A single phenylalanine, exposed on a helix, is the most distinctive feature of the site explored here. It belongs to a tetratricopeptide repeat protein from Aeromonas caviae, and the binder is a nanobody. Tetratricopeptide repeats are stacked helix pairs that commonly serve as docking surfaces for other proteins. The structures and binding outcomes below all come from a structure prediction model, not from measurement, so whether any of these designs really binds is unknown.

Target sequence: MAKAVTWYLKVAEQGGAEMKKMMLPPLLAVLLVSVFFPEPAKAEVTFGDAMQAEQGDAQAQFKLGLMHYNGEGWPQDFKQAFAWFRKAAEQGHATAQHNLGVFYAKGQGVPQDYQQAYALFSVAAANGYADAVTNRDILATRLTPAQLVEAQALATQYFERSWPK
Starting nanobody sequence: QVQLVESGGGVVQAGGSLRLSCAASGSTSNILFYAWYRQAPGNVRRLVAAISSRSDSTNYEDSVRGRFTISRDNAENTVSLQMNSLKPEDTAIYYCNVLFIGTADNPGSQSWGQGTQVTVSS

Structure prediction before any mutation:
């Protein structure tokens, strides 16, 4: 899905600004819902992970987030997944930051918020989750110039670890 | 809110075997791990073995690996510890434990049984 959207954007860019105006809105609206996915990974939580998450270990907290997200053998709970991903993301965990961005982009477990999603994809990319750049750029097409300035300021706050309560 | 009842402790000669059992009752749906701990005289309580409530993932203290086997029965909410090749240093009070899944804002909690004595004579 991310590769298909990247290819679509490249084709639109090759056609110039007028082609972007024609191609992007209708196909982008269809693709937005289908291309935002949390990073898939094994979610097996060990006893050590459970204890380390309580002690603040970011990777262990991320694994607890995945456990709640996947719902395999344990009840799925998007609110708990979001809360655990947030704990890891506040510590600079790039994949957790990306997954929070997906939650905001889809309104999954939290109200939909494209400015938050843009900011979280931006900081995830800066912290090493490069695929978040594509998601960030998609969201930029859905923001007014004023909203984009606000989202960029929020991304700076996240990058500096000044996370809103 | 969970009650844990251990059984199977006792006195055994070195090289012998015992099987401990623990029945969990009450609000068991949020149990993340079952565990056995032990406390030798004058020492702190230490983890012996743990098993995931959802998978076959296990963890063992190094001194018991290969001799002890933890298992669970989710239908009966029980956890067992098969203890083989027992040594005098395995003498301790053994405690059943459950680790409940926490939330990001409220760390997971534990519940403990009353303990069962295991004594290994030389």
């Amino acid at each position: 899905m991310a590769k298909a959207v990247t290819w679509y954007l490249k084709v639109a860019e090759q056609g110039g600004a007028e082609m972007k105006k024609m191609m992007l809105p209708p196909l982008l609206a269809v693709l937005l819902v289908s291309v935002f996915f949390p990073e898939p990974a094994k979610a097996e939580v060990t006893f050590g992970d459970a204890m380390q998450a309580e002690q603040g270990d970011a990777q262990a907290q991320f694994k607890l987030g995945l456990m709640h997200y996947n719902g395999e053998g344990w009840p799925q709970d998007f609110k708990q997944a979001f809360a655990w991903f947030r704990k890891a993301a506040e510590q600079g965990h790039a994949t957790a930051q990306h997954n929070l961005g997906v939650f905001y982009a889809k309104g999954q477990g939290v109200p939909q918020d494209y400015q938050q999603a843009y900011a979280l994809f931006s900081v995830a990319a800066a912290n090493g989750y490069a695929d978040a750049v594509t998601n960030r750029d998609i969201l930029a097409t859905r923001l007014t110039p004023a909203q984009l300035v606000e989202a960029q300021a929020l991304a700076t706050q996240y990058f500096e670890r000044s996370w809103p309560k | 809110q969970v009650q844990l009842v251990e059984s199977g402790g006792g006195v055994v000669q070195a090289g012998g075997s015992l099987r401990l059992s623990c029945a969990a009752s009450g609000s068991t749906s949020n149990i993340l791990f079952y565990a056995w701990y032990r406390q030798a005289p004058g020492n702190v309580r230490r983890l012996v073995a743990a098993i995931s409530s959802r998978s076959d993932s296990t963890n063992y203290e190094d001194s018991v690996r290969g001799r002890f086997t933890i298992s669970r029965d989710n239908a009966e909410n029980t956890v067992s510890l098969q203890m083989n090749s027992l040594k005098p240093e395995d003498t301790a009070i053994y405690y059943c434990n459950v680790l409940f899944i926490g939330t990001a804002d409220n760390p997971g909690s534990q519940s403990w049984g009353q303990g069962t004595q295991v004594t290994v004579s030389s």

Residues are counted sequentially along each chain, not by an antibody numbering scheme. The phenylalanine is target F47. In the starting model, binder residues F33 (CDR1), L47 (framework), A50 (CDR2) and L99 (CDR3) all rest against it. To one side, target W74 meets binder L32, R54 and I101. Two target acids add polar anchor points: E44 takes a hydrogen bond from binder S55, and E54 one from the backbone of binder G108.

Each trial changes the best design so far, called the parent. Try to guess each answer before reading it.

Q: Trial 1 applies R54G/I101L to the starting design, one swap in CDR2 and one in CDR3. What happens when an arginine is stripped to glycine while an isoleucine becomes its isomer, leucine?

A: The pair is predicted to be deleterious, and the parent stays as it was. In the parent, R54 lies against target G73 and W74, while I101 fills a space beside M67, H68 and W74. The model can't place the variant reliably, so there are no new contacts to compare. Glycine has no side chain to cover W74, which may contribute, but the trial doesn't separate the two swaps.

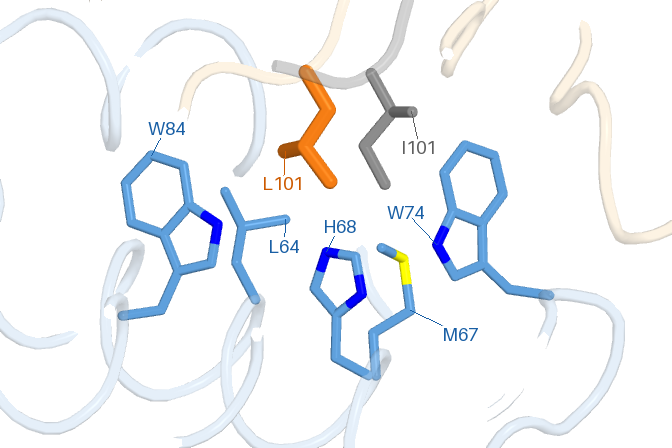
Close-up of I101L, with the old side chain in gray, the new one in orange and target residues L64, M67, H68, W74 and W84 in blue. In every panel, a dashed line is a polar contact in that particular model; the description keeps to bonds found in a majority of the models.

Q: Trial 2 applies L99F/G108L, both in CDR3. How does the parent respond to more hydrophobic bulk at two points of this loop?

A: This pair is predicted to be beneficial, and both swaps are carried forward. L99 touches only target F47, whereas F99 also reaches A50, M51 and E54. G108 loses its backbone hydrogen bond to E54, but L108 now sits against A50 and W84. Nearby, binder A35 and Y37 come into contact with F47, and the backbone of G102 bonds to Q80, while T103 and A104 give up some contacts. Extra nonpolar surface probably suits this greasy patch, though the two swaps can't be credited separately.

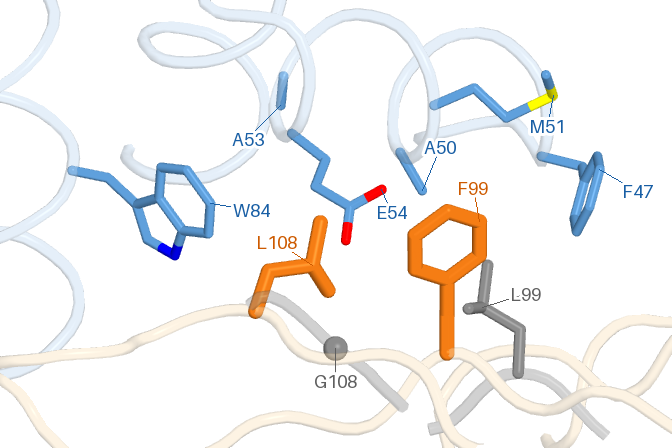
Close-up of L99F and G108L, with target residues F47, A50, M51, A53, E54 and W84.

Q: Trial 3 tests F99M in the new parent. Does position 99 need an aromatic ring, or will a flexible nonpolar chain do?

A: The swap is predicted to be neutral and is not kept. M99 still lies against target A50 and M51 but no longer touches F47 or E54, and binder Y37 also leaves F47. Methionine is itself large and hydrophobic, which may be why the lost contacts cost so little.

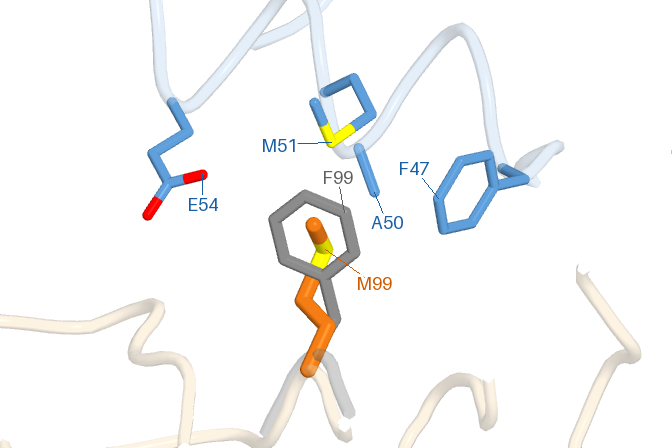
Close-up of F99M, with target residues F47, A50, M51 and E54.

Q: Trial 4 makes A104Y, further along CDR3. What does a large, partly polar aromatic side chain do where there was only a methyl group?

A: It is predicted to be beneficial, and Y104 joins the parent. A104 makes only glancing contact with target Q80 and A83; Y104 settles against K79 instead. The likely reason is reach, since tyrosine offers far more surface than alanine. As the only swap in the trial, it can take the credit.

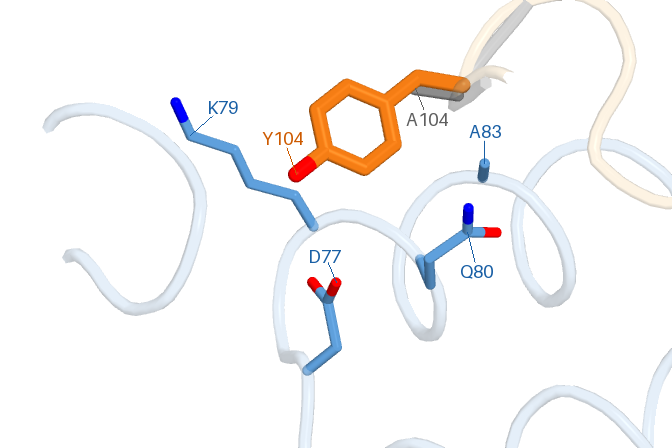
Close-up of A104Y, with target residues D77, K79, Q80 and A83.

Q: Trial 5 combines D105W/L108W, two tryptophans in the same CDR3. Can the loop hold both?

A: The combination is predicted to be strongly deleterious, so D105 and L108 remain. L108 had been nestled against target A50 and W84, while D105 only grazed K87. With both tryptophans in place, the model has no dependable position for the loop on the target. Excess bulk is a plausible cause, but the trial can't say which tryptophan does more harm.

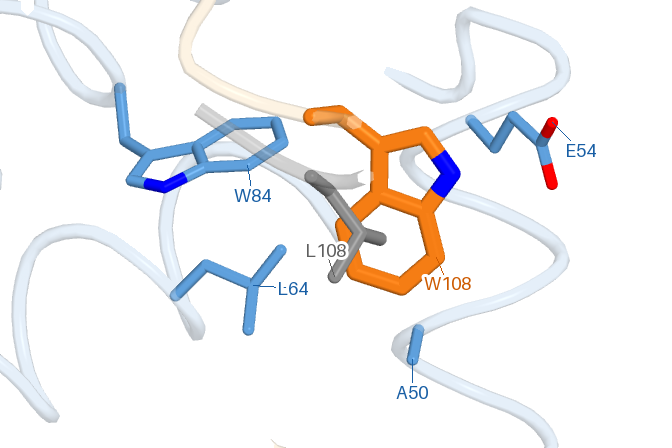
Close-up of L108W, with target residues A50, E54, L64 and W84.

Q: Trial 6 places a positive charge in CDR1 with S29R. Does a long, charged side chain find a use there?

A: The effect is predicted to be neutral, and the parent is unchanged. S29 lies at the margin, with only a loose approach to target W74, and R29 does no better. The arginine probably stays largely in solvent, where its charge has little to act on.

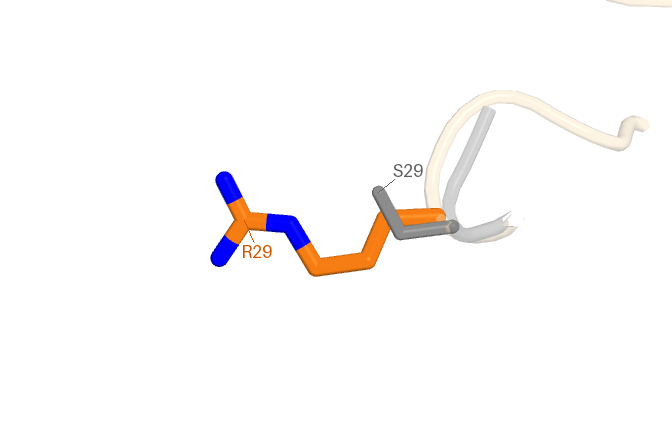
Close-up of S29R, where no target residue is close enough to be drawn.

Q: Trial 7 joins S55G in CDR2 with I101N in CDR3. What follows from removing a hydroxyl at one position and adding an amide at the other?

A: Together they are predicted to be strongly deleterious, and neither is kept. S55 had held a hydrogen bond to target E44; G55 has no side chain to make one and keeps no lasting contact. N101 gains a hydrogen bond to H68 and still touches W74 and Q80, but binder R54 drops away from W74. An amide is perhaps a poor stand-in for a hydrophobic chain beside W74, though the loss at S55 may matter just as much.

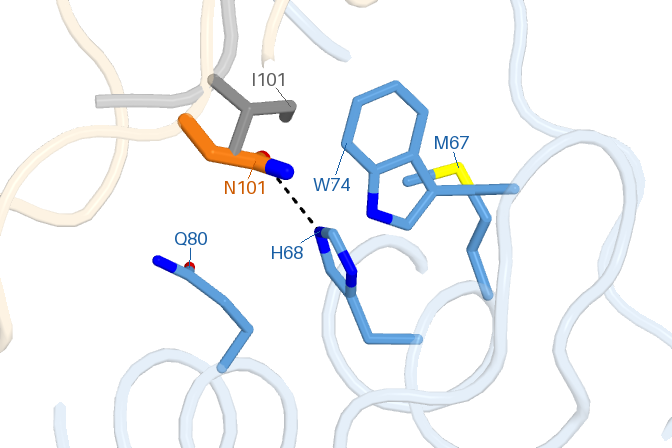
Close-up of I101N, with target residues M67, H68, W74 and Q80.

Q: Trial 8 removes a negative charge from CDR3 with D105A. Was that charge helping?

A: Apparently not much, because D105A is predicted to be neutral; D105 stays in the parent. Both the aspartate and the alanine come only loosely near target K87. The acid is presumably too weakly engaged with the lysine for its charge to count.

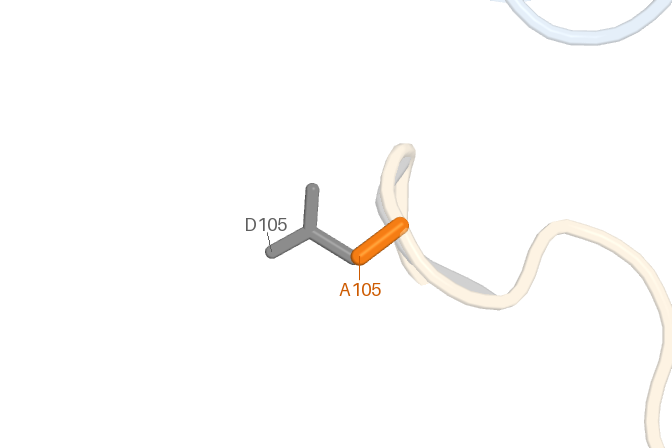
Close-up of D105A, where no target residue is close enough to be drawn.

Q: Trial 9 trims a CDR1 aromatic to a methyl group with F33A. How much rests on that ring?

A: A great deal, it seems: the swap is predicted to be strongly deleterious, and F33 is retained. In the parent, F33 spreads over target V45, T46, F47 and A50. With alanine there, the model no longer finds a trustworthy placement. The small side chain probably leaves much of that nonpolar surface uncovered, and no second swap clouds the result.

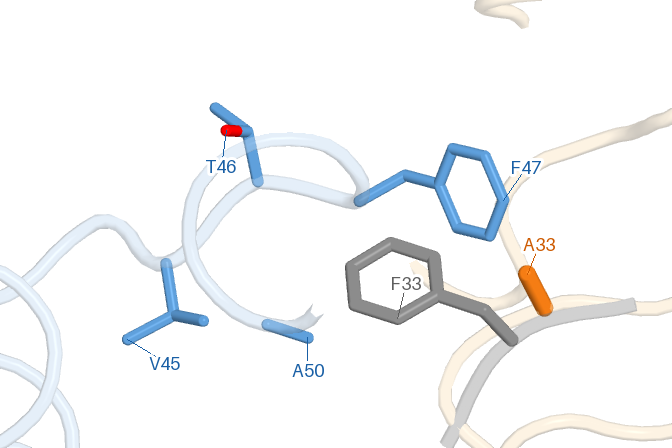
Close-up of F33A, with target residues V45, T46, F47 and A50.

Q: Trial 10 tries a milder change at the same position, F33L, alongside P107T in CDR3. Is a nonpolar but non-aromatic residue enough?

A: This pair, too, is predicted to be strongly deleterious, and the parent holds. F33 covers the same target residues as before, and P107 sits on W84 and K87. The variant has no reliable placement, so its contacts can't be read. Leucine lacks the flat ring of phenylalanine, which may matter against F47, but the change at P107 could share the blame.

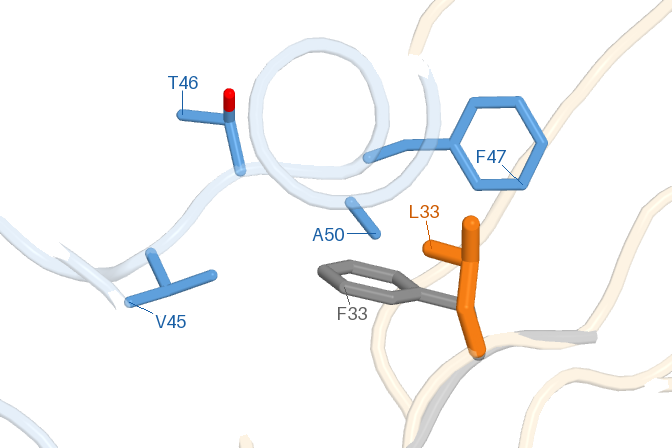
Close-up of F33L, with the variant laid onto the earlier design's pose, and target residues V45, T46, F47 and A50.

Q: Trial 11 makes S57R in CDR2, bringing a positive charge close to an acidic target residue. Does a salt bridge form?

A: None appears, and the swap is predicted to be neutral, so S57 stays. The serine only skims target E44, and the arginine skims E44 and T46. Opposite charges attract, but here the arginine seems not to settle into a firm partnership.

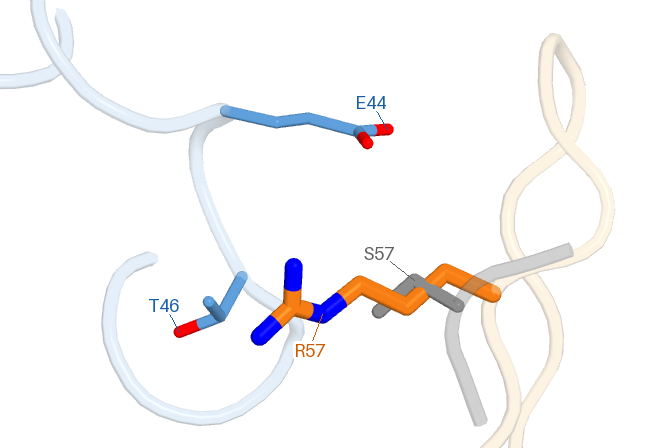
Close-up of S57R, with target residues E44 and T46.

Q: Trial 12 returns to CDR3 with D105Y. Does an aromatic side chain do at 105 what one does at 104?

A: It does not: D105Y is predicted to be deleterious and is left out. The aspartate's faint contact with target K87 disappears, and Y105 makes no stable contact of its own. Since alanine is tolerated here, the trouble is more likely the tyrosine's bulk than the missing charge.

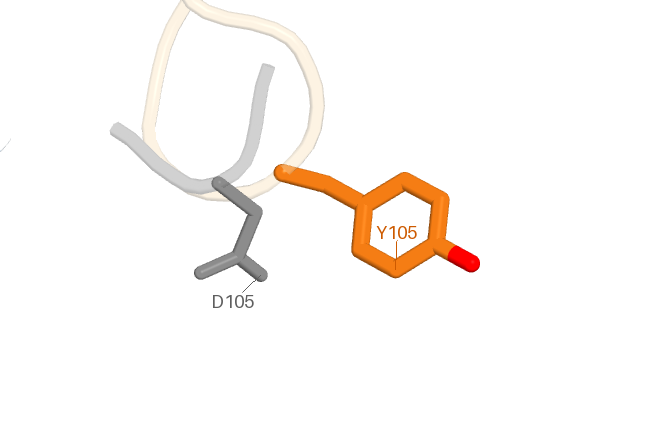
Close-up of D105Y, where no target residue is close enough to be drawn.

Q: Trial 13 tests I101L alone in CDR3. Does moving a single branch in the side chain matter?

A: It is predicted to be deleterious, so I101 remains. The contacts don't explain why: both residues sit against target H68 and W74, and L108 even adds a contact with E54. The two side chains are equally greasy and equal in size, so a difference in shape is the natural suspect, but only a suspect.

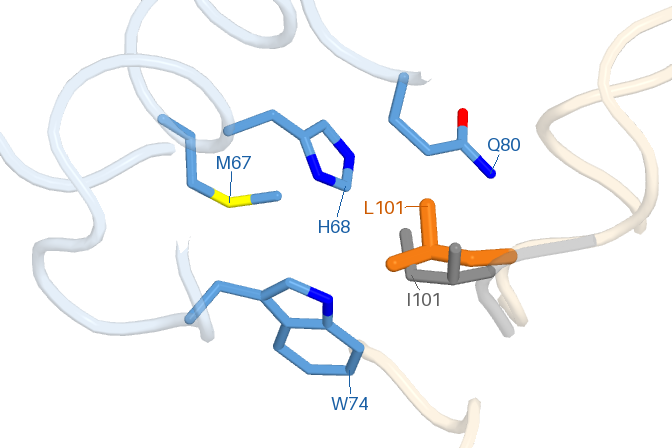
Close-up of I101L in the current parent, with target residues M67, H68, W74 and Q80.

Q: Trial 14 pairs F99M with L108V, keeping both CDR3 positions hydrophobic. Is hydrophobic character enough?

A: Not in this combination, which is predicted to be strongly deleterious and is dropped. M99 keeps target F47, A50 and M51 but loses E54. V108 keeps W84 and gains E54 but gives up A50, while binder F33 leaves V45 and Y37 leaves F47. F99M alone was neutral in an earlier parent, so the shorter valine may be the weak point, unless the harm comes from the two together.

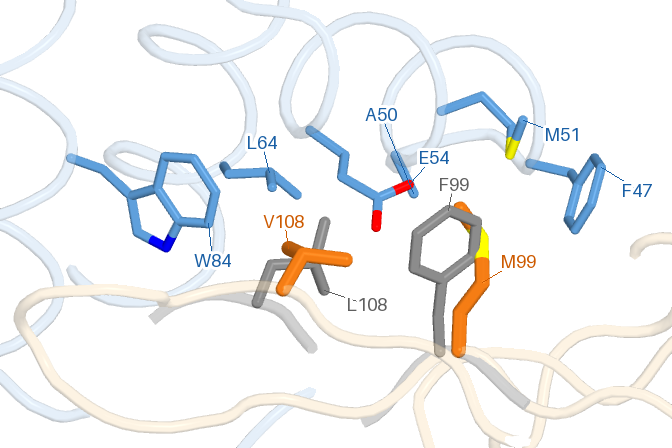
Close-up of F99M and L108V, with target residues F47, A50, M51, E54, L64 and W84.

Q: Trial 15 applies P107K/Q110N near the end of CDR3. What do a new positive charge and a shortened amide do?

A: They are predicted to be strongly deleterious as a pair, and both are rejected. P107 had rested on target W84 and K87; K107 has no lasting contact. Q110 had been hydrogen bonded to E54, and N110 only brushes it. Binder A35 and Y37 also come away from F47. Repulsion between K107 and K87 could contribute, but the loss at 110 is an equally open explanation.

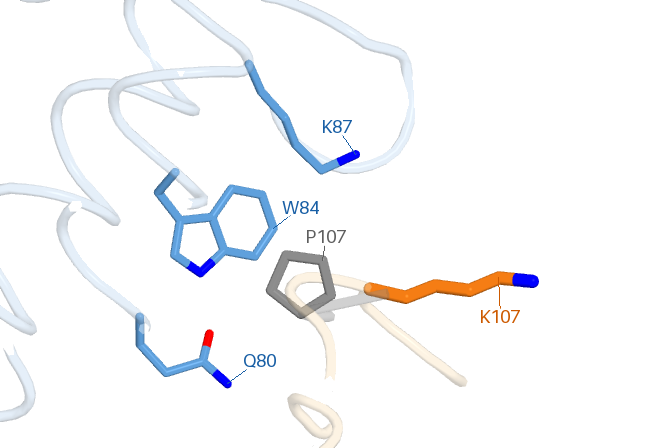
Close-up of P107K, with target residues Q80, W84 and K87.

Q: Trial 16 combines D56G in CDR2 with Q110R in CDR3. Can a charged side chain improve on the glutamine opposite E54?

A: The pair is predicted to be beneficial, and both swaps enter the parent. Q110 bonds to target E54 through a hydrogen bond, whereas R110 forms a salt bridge with it. Position 56 has no steady contact before or after, yet binder S57 gains a hydrogen bond to E44, and I101 now touches Q80. The opposite charges of R110 and E54 offer a likely reason, though D56G may also contribute.

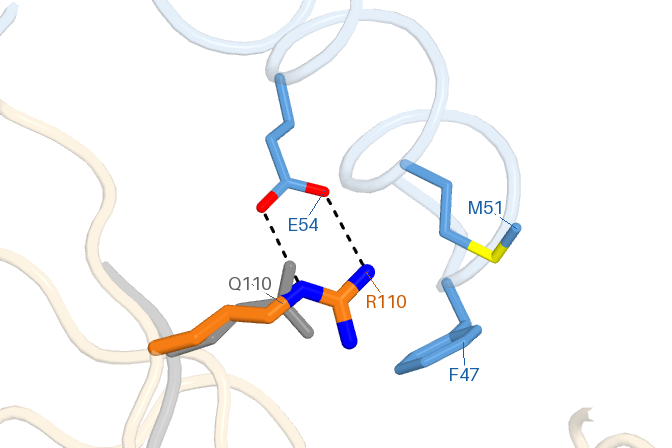
Close-up of Q110R, with target residues F47, M51 and E54.

Q: Trial 17 makes T103S in CDR3, removing one methyl group. Is it missed?

A: The swap is predicted to be neutral, and T103 stays. Threonine and serine alike have only slight contact with target Q80, so there is probably little for the methyl group to contribute.

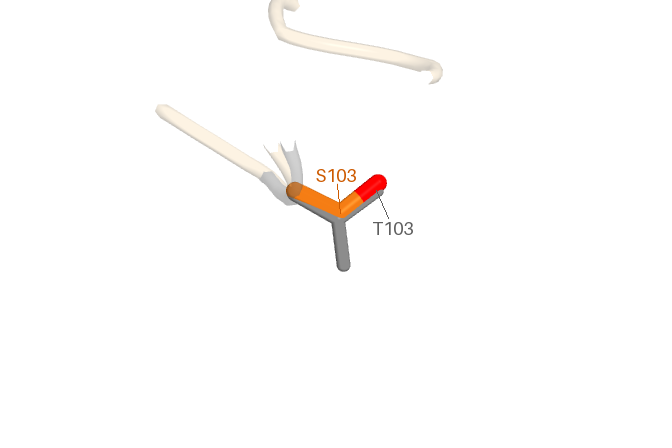
Close-up of T103S, where no target residue is close enough to be drawn.

Q: Which design comes out best?

A: It is the parent from trial 16, the starting nanobody with D56G/L99F/A104Y/G108L/Q110R. Its binding is predicted to be much better than that of the starting design, and the model is confident of its interface.

Best design sequence: QVQLVESGGGVVQAGGSLRLSCAASGSTSNILFYAWYRQAPGNVRRLVAAISSRSGSTNYEDSVRGRFTISRDNAENTVSLQMNSLKPEDTAIYYCNVFFIGTYDNPLSRSWGQGTQVTVSS

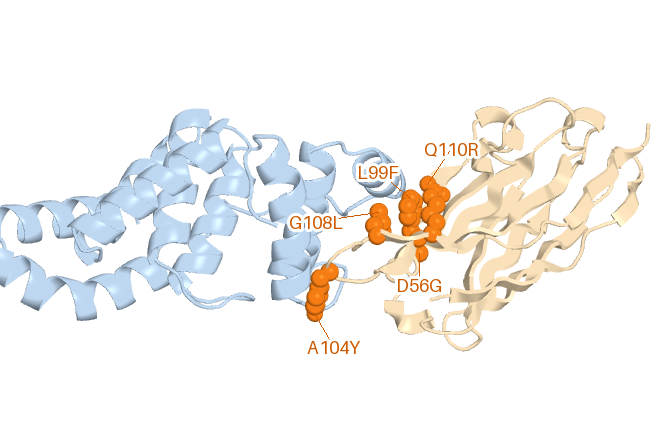
The whole final complex, with the target in pale blue, the binder in pale orange and the side chains that differ from the start as orange spheres.

Q: What does this target want from a binder?

A: The predictions favor a hydrophobic core around target F47, with polar contacts at its edges. Binder position 33 carries much of it and favors phenylalanine: alanine alone is strongly harmful, and leucine fares badly in a pair. Position 99 wants a large nonpolar side chain, either phenylalanine or, at least in one parent, methionine. Position 108 appears to suit leucine, since valine and tryptophan both appear in failed pairs, though neither was tested alone.

Beside W74, position 101 favors isoleucine. Even leucine is predicted to be worse there, and asparagine appears in a strongly harmful pair. At 104, tyrosine gains contact with K79, but that preference doesn't extend to 105, where tyrosine hurts and alanine is harmless. Proline looks worth keeping at 107, as both replacements came in failed pairs.

For the acids, arginine at 110 is a promising match for E54, with the caveat that it arrived together with D56G. Serine at 55 is worth keeping for its hydrogen bond to E44, and arginine at 54 for its cover of W74, though glycine at either position was tried only alongside a change at 101. Positions 29, 57 and 103 tolerate the swaps tried but gain nothing from them. What the predictions advise against is shaving down the core, crowding CDR3 with tryptophans, and expecting a charge to help where it finds no firm partner.